The target was a Nocardia protein with a resolvase/invertase-type recombinase catalytic domain, and the sequence used may cover just one domain. Its site was mostly helical, mixing acidic side chains with hydrophobic ones.

The target sequence: MIYGYARAAHPWDLTVEVVSLRRSGCDHVFHDAYTEDDPREDWAQLIERVQPGDTIRFVEFDRVARDTDEAVFILDGLTELGVQTEFLVHRH

The starting antibody Fv: VH: QVQLVQSGAEVRKPGASTKVSCKASGYTFRFFFIHWVRQAPGQGLEWMGIILPYNGGTTYAQKLQGRVTMTRDTSTSTVYMELSSLRSEDTAVYYCARDKYLGLYPSYDMDYWGQGTLVTVSS VL: QSVLTQPSSVSGTPGQRVTISCSGSSSNIGSNSVNWYQQLPGTAPKLLIYGNSYRPSGVPDRFSGSKSGTSASLAISGLQSEDEADYYCAARDSSLNTGVFGGGTKLTVL

This is the structural model for those sequences.
């Protein structure tokens, strides 16, 4: 399975991200609002659903988490689970 | 499926120590915080502390600081809670519980709980 | 004494709606999400509500949570006899950098 995960502060930006991930070939796209009170419900459901060999695709790196240390931690956890991660936008 | 299985009931004398184990299965053990919560007979829940198995980092409730130690063994997917200098007031059921969030910062939402371990401190 | 304040008991009859209040401060409920636990007699607590108002899979929609300012509320509609349990609110306390619980509320179904 190829899952997409989108996260944005505004509904329009979130919609654009979801569409971009679907066009890239994601089977399902999960999404959360980027707010202080958001418990990241879709993220939690995605983590419970993924299996070894699945892929999670993001638009870019900062959609994984607010800060770099958190993002690296999450990506390490996904690697241990056997889940691959991909980004539509790469940085140099 | 996520499961937390705790060690059996214990009886201790005042001044002794107790060490309760919590074996996790069904998830990526290292990447989820584990909370410890206790409940004295007929009383409410009391948060004791939290450990991240990834690095062993801990935070303890202030009233227990200096008496409680939480550790983990990643090779056996097990966390431990040790409480020293036991008093009769430490008689309680001790629970381990998983934090719901995979991440470096705990959500404090405890989605899976161990069955509990009764520790009795009798004089 | 508990950091979060709950009534010690509430009661209702089958089919009614009951609410359980939870009062805290700006360092806990005021700045962090509230979660709720149900504890049936002789069992471990069970996560009932998280993120103020979200239900885990398997929790009926007759359970609902809300938060306003430094207070939170759990509502149980269509009350059933199996709802008789102890209920705890909880949150992170940013000042203490710890988890904190309410004192618990015993719900009796008459």

Every structure and outcome here was computed, so effects on binding are a model's educated guesses, with no measurement behind them. Numbering runs sequentially along each chain.

At the start, heavy-chain CDR-H1 and CDR-H2 lay over the target helix carrying F73, D76 and E80. CDR-H3 reached from target D67 and E70 across to W43 and I47, while the light chain rested on target E41. This design served as the first lead.

The first round paired heavy-chain Y54W with L102A, which presumably made the antibody a poorer binder. Y54 had rested on target F73, and L102 on target I47 and I74. Added bulk or lost packing could have been responsible, but the variant had no reliable pose to inspect.

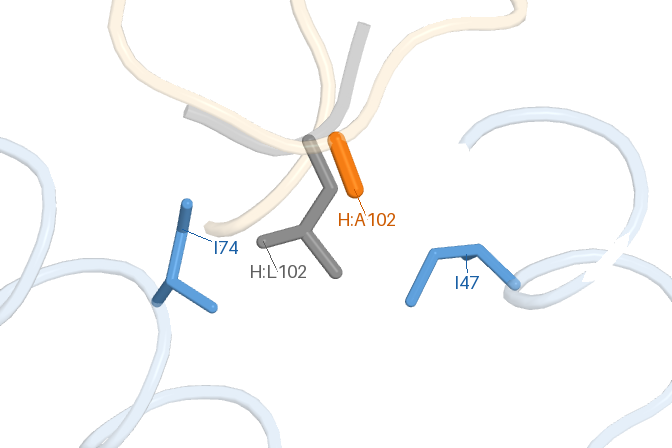
Heavy-chain L102A beside I47 and I74, with the old side chain gray, the new one orange and target residues blue. In every panel, a dashed line is a polar contact in that particular model; only those that persist from model to model count as bonds in the text.

Next came heavy-chain F31Y with light-chain Y50W, which seemed to favor binding in the model. Y31 kept the ring's packing against target F73, D76, G77 and E80, and added hydrogen bonds to both acids, a natural role for a hydroxyl. The broader W50 spread from target E41 onto P39 and A44. Either could have helped, and both entered the current lead.

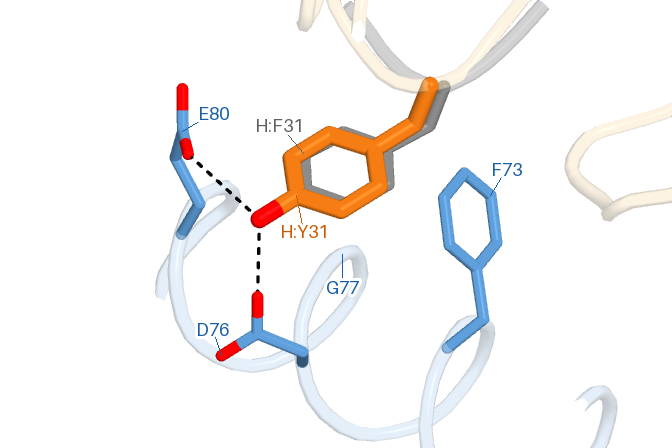
Heavy-chain F31Y with target F73, D76, G77 and E80.

For heavy-chain Y105I, the predicted effect on binding was negligible. Isoleucine gave up the tyrosine's hydrogen bond to target D67 and only grazed target E70. Meanwhile, light-chain N52 and K67 picked up polar contacts with target D37, perhaps compensating. The lead kept its tyrosine.

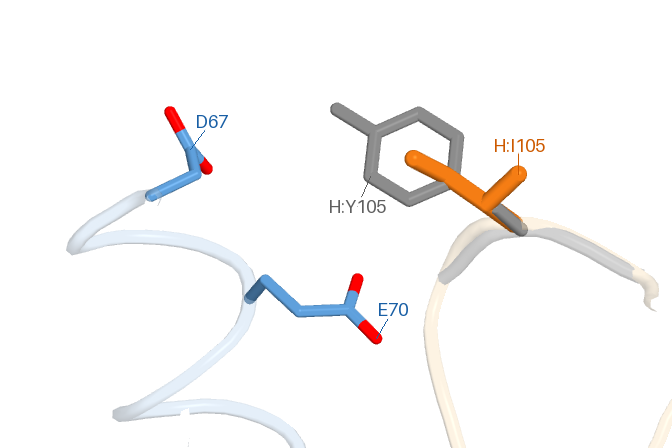
Heavy-chain Y105I with target D67 and E70.

Light-chain W50Y and Y54N together were expected to leave binding weaker than in the current lead. Where tryptophan had covered target P39, E41 and A44, tyrosine merely brushed E41 and Q45. N54 gained a hydrogen bond to target E41 but lost P39, which suggests that one polar contact could not replace the lost packing.

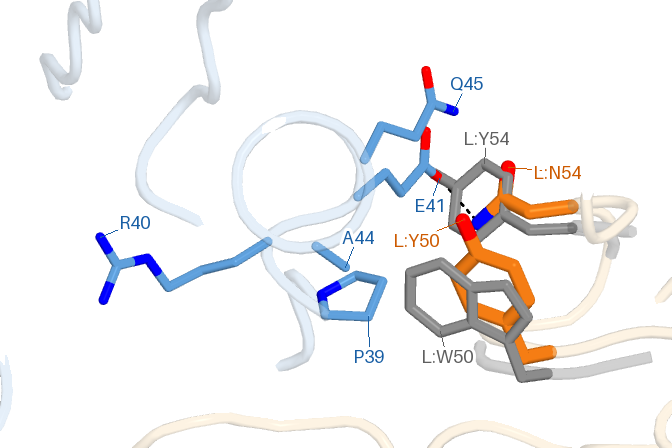
Light-chain W50Y and Y54N with target P39, E41, A44 and Q45.

Placed in the current lead, heavy-chain L102G and Y105H appeared highly unfavorable to predicted binding. Glycine removed the side chain that had touched target I74, and the shorter histidine may not have reached target D67. No dependable pose emerged to test either idea.

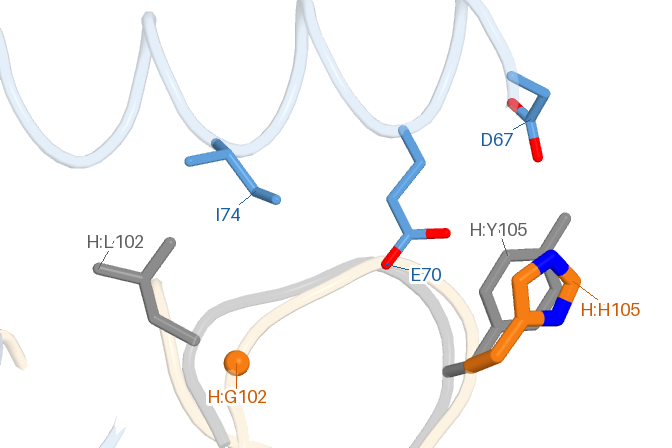
Heavy-chain L102G and Y105H with target D67, E70 and I74.

The computed effect of heavy-chain L52V with L102V was a large loss of binding. The leucines had contacted target F73 and I74, respectively. Valine is also hydrophobic but has less reach, a possible explanation that stayed uncertain because the complex could not be placed reliably.

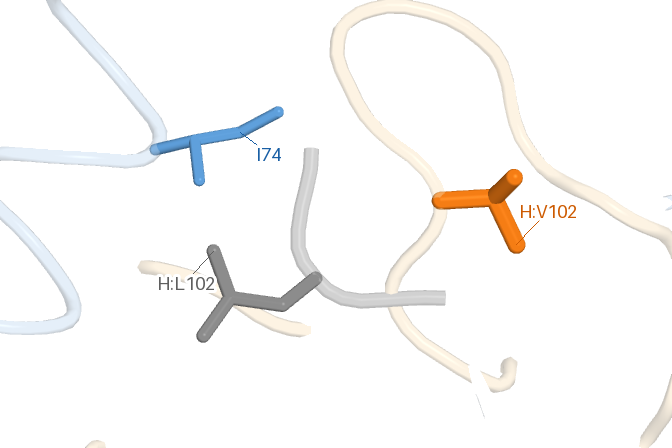
Heavy-chain L102V near target I74, with the variant laid onto the earlier design's pose.

Heavy-chain L104M with light-chain S33I presumably left binding on par with the current lead. Methionine, a flexible stand-in for leucine, covered the same target D69, E70 and F73, adding a backbone hydrogen bond to E70. Light-chain position 33 stayed peripheral, skimming target D37 in place of P39. Neither mutation was kept.

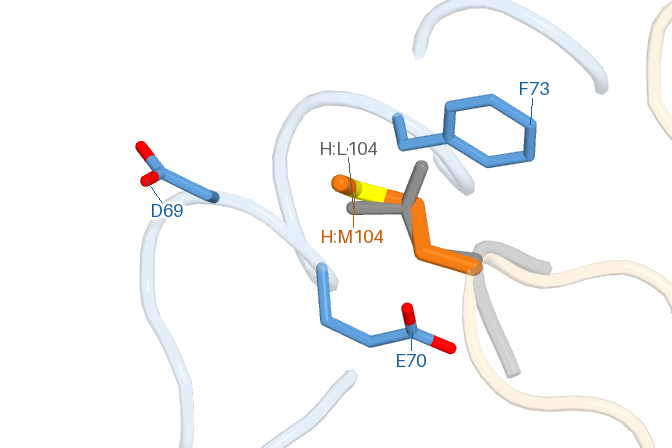
Heavy-chain L104M with target D69, E70 and F73.

In the following round, heavy-chain Y31K and L104Y seemed very damaging to modelled binding. Lysine might look suited to target D76 and E80, but it removed the ring lying against that helix. Tyrosine at 104 also brought more bulk toward target E70 and F73. Without a trustworthy pose, the cause remained open.

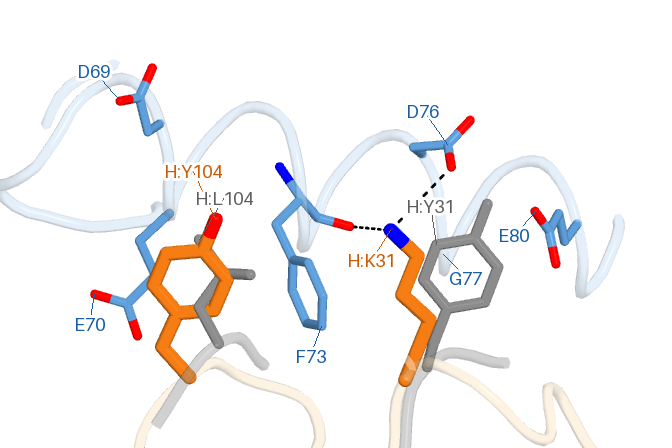
Heavy-chain Y31K and L104Y with target E70, F73, D76 and E80.

For heavy-chain K100M with L102Y, the prediction was little change in binding. Y102 reached well beyond target I74, packing on W43, I47, G77 and L78 and making hydrogen bonds involving the backbone. However, M100 lost the salt bridge to target E48, and heavy-chain Y101 lost its hydrogen bond to target E70. Gains and losses may have cancelled, and the lead stood.

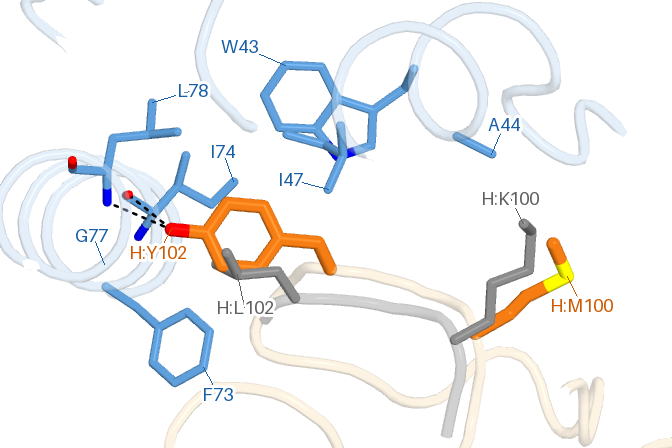
Heavy-chain K100M and L102Y with target W43, I47, I74 and L78.

Heavy-chain L104P with light-chain Y54L was expected to bind better than the current lead. Proline retained target E70 and F73 while letting go of D69, and L54 covered target P39 and E41 as tyrosine had. The contacts did not explain the gain, though proline may have steadied CDR-H3 by restricting its backbone. Both mutations were carried forward.

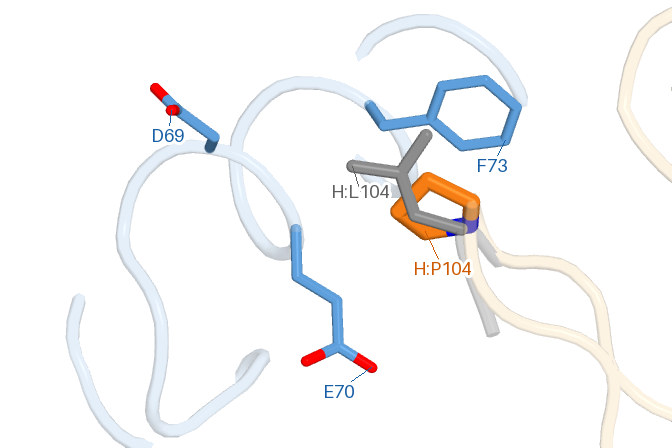
Heavy-chain L104P with target D69, E70 and F73.

Two reversions, heavy-chain Y31F and light-chain L54Y, appeared strongly unfavorable to binding in the model. Both positions kept their packing partners, but F31 could no longer hydrogen-bond to target D76 and E80. That pointed to the hydroxyl, although the light-chain mutation may have shared the cost.

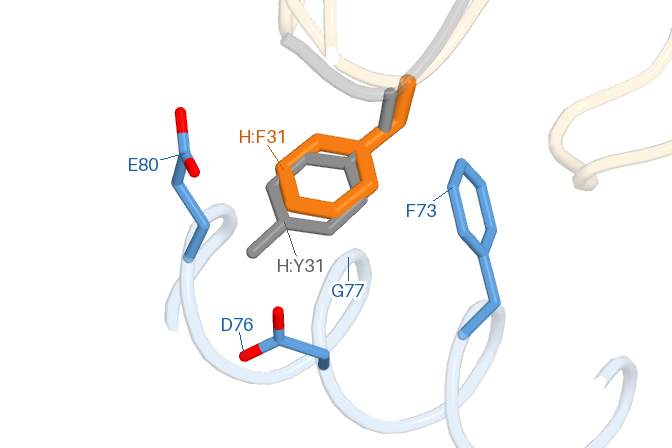
Heavy-chain Y31F with target F73, D76, G77 and E80.

The predicted effect of heavy-chain T28K with Y101I was a steep drop in binding. K28 hydrogen-bonded to the backbone of target E80, but heavy-chain R30 and Y31 lost their polar contacts with that residue. I101 packed on target R40 and gave up the hydrogen bond to E70. A new salt bridge from light-chain K67 to target D37 apparently could not offset these losses.

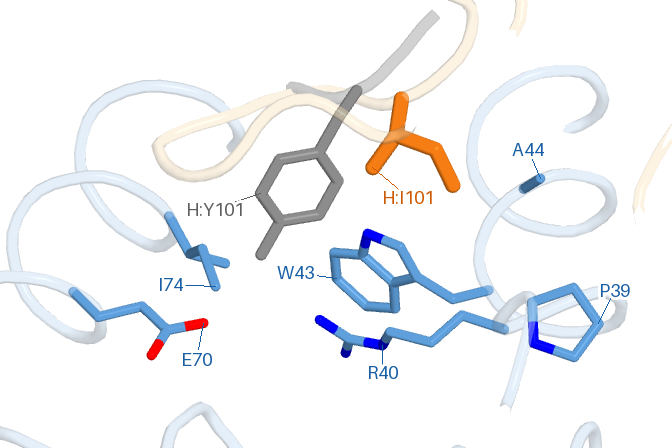
Heavy-chain Y101I with target R40, W43 and E70.

Heavy-chain G103P with light-chain W50Y presumably made binding far weaker than in the current lead. G103 had sat just against target F73 and I74, where proline might crowd the helix or distort the loop. Tyrosine also offered target P39, E41 and A44 a smaller ring. No convincing pose was found.

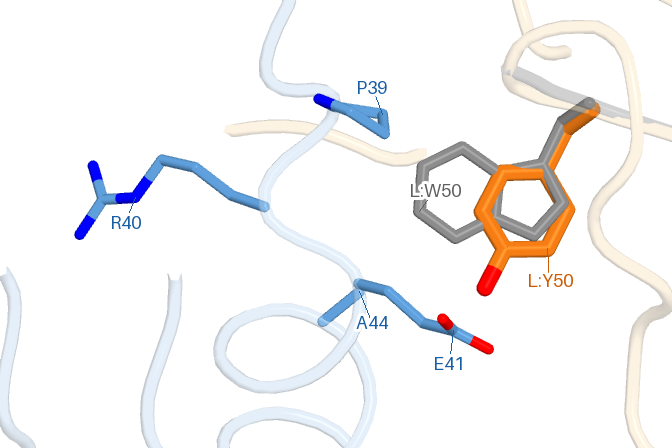
Light-chain W50Y near target P39, E41 and A44, with the variant laid onto the earlier design's pose.

Combining heavy-chain P104G with light-chain W50Y seemed severely detrimental to computed binding. Glycine removed the ring that met target E70 and F73 and probably loosened the loop, though the pose was too uncertain to tell. Every pairing with W50Y had now lost ground, which implicated it without isolating it.

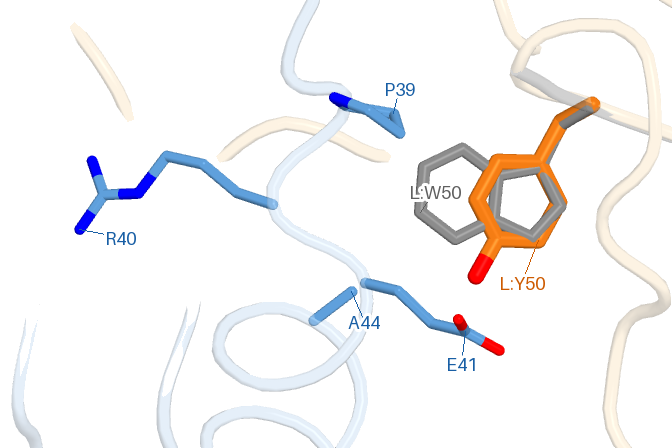
Light-chain W50Y beside target P39, E41 and A44, shown on the earlier design's pose.

For light-chain S57N alone, the model predicted essentially unchanged binding. Serine had made no steady contact, and asparagine only just reached target E48, probably too peripheral a touch to matter. It was not adopted.

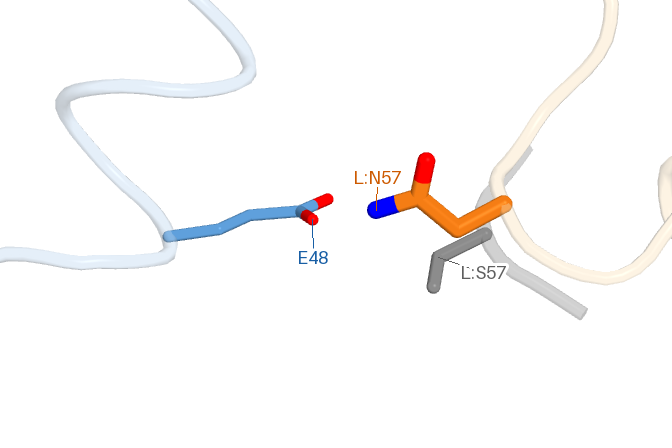
Light-chain S57N with target E48.

Heavy-chain L102N was predicted to bind better than the current lead, and it was kept. Leucine had packed on target I74, whereas asparagine hydrogen-bonded to target W43 and packed on I47. The gain came even though heavy-chain Y31 lost its hydrogen bond to target E80. An amide of roughly leucine's size apparently suited this hydrophobic patch because a polar partner lay within reach.

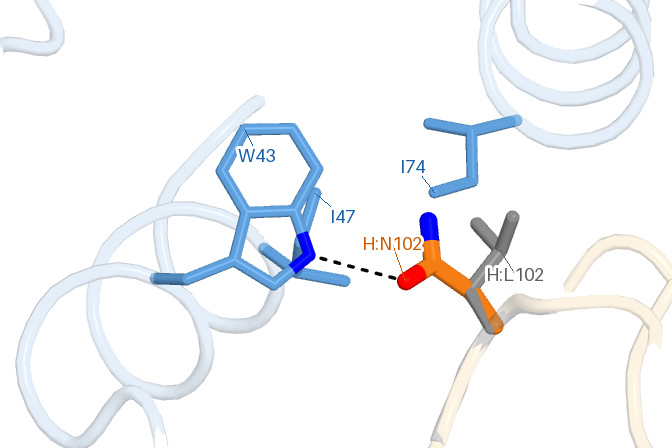
Heavy-chain L102N with target W43, I47 and I74.

Tried again in this new lead, light-chain S57N seemed inconsequential for predicted binding. Asparagine now hydrogen-bonded to target E48, which serine had only brushed. A bond at the rim competes with water and may earn little, and the serine stayed.

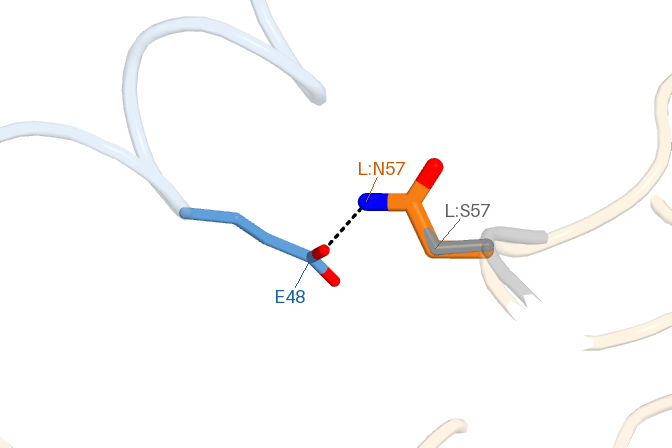
Light-chain S57N beside target E48.

The computed effect of heavy-chain L52I with Y105H was a sharp loss of binding. Isoleucine changed the branching next to target F73, while histidine replaced the tyrosine that met target D67 and E70. With no credible pose, neither could be singled out.

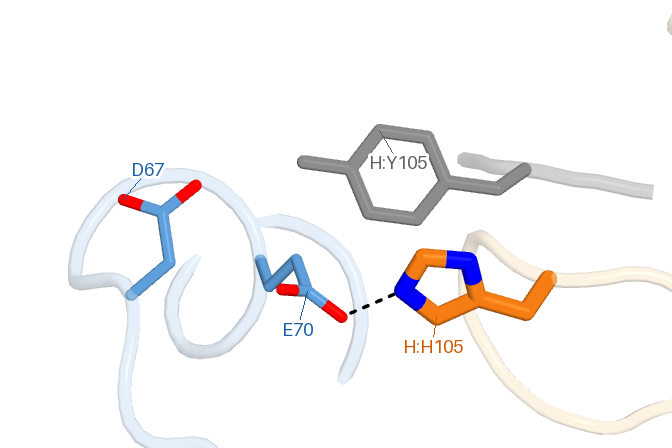
Heavy-chain L52I's partner mutation, Y105H, with target D67 and E70.

The best design overall carried heavy-chain F31Y, L102N and L104P with light-chain Y50W and Y54L. It was predicted to bind far better than the start, with a confidently modelled interface.

Its sequence: VH: QVQLVQSGAEVRKPGASTKVSCKASGYTFRYFFIHWVRQAPGQGLEWMGIILPYNGGTTYAQKLQGRVTMTRDTSTSTVYMELSSLRSEDTAVYYCARDKYNGPYPSYDMDYWGQGTLVTVSS VL: QSVLTQPSSVSGTPGQRVTISCSGSSSNIGSNSVNWYQQLPGTAPKLLIWGNSLRPSGVPDRFSGSKSGTSASLAISGLQSEDEADYYCAARDSSLNTGVFGGGTKLTVL

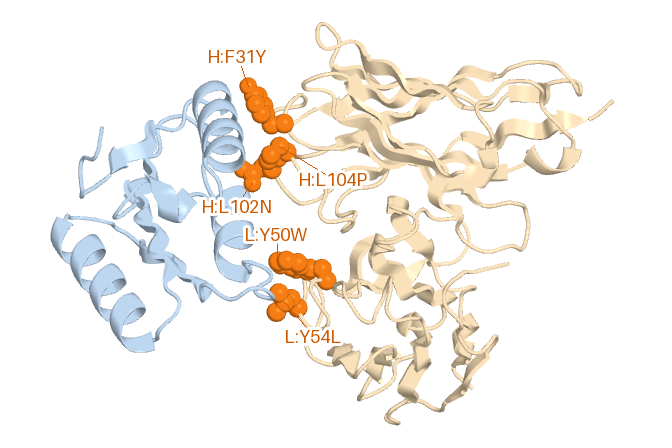
The whole final complex, with the target pale blue, the binder pale orange and side chains that differ from the start as orange spheres.

For this target, the predictions favored close packing around F73, with hydrogen bonds to the surrounding polar side chains. On the heavy chain, that meant tyrosine at 31 to lie along the helix and bond to target D76, asparagine at 102 for target W43 and I47, and proline at 104 against target E70 and F73. Heavy-chain L52 and Y54 remained on target F73, Y101 bonded to E70, and R30 and K100 paired with E80 and E48. On the light chain, the predictions favored broad tryptophan at 50 and leucine at 54 over target P39 and E41.

They discouraged alanine, glycine or valine at heavy-chain 102, branching next to the backbone at heavy-chain 52, histidine at heavy-chain 105, and a smaller ring at light-chain 50. Those warnings all came from paired mutations, as did every preference except N102. Extra contact at the rim, as at light-chain 57, brought no predicted benefit.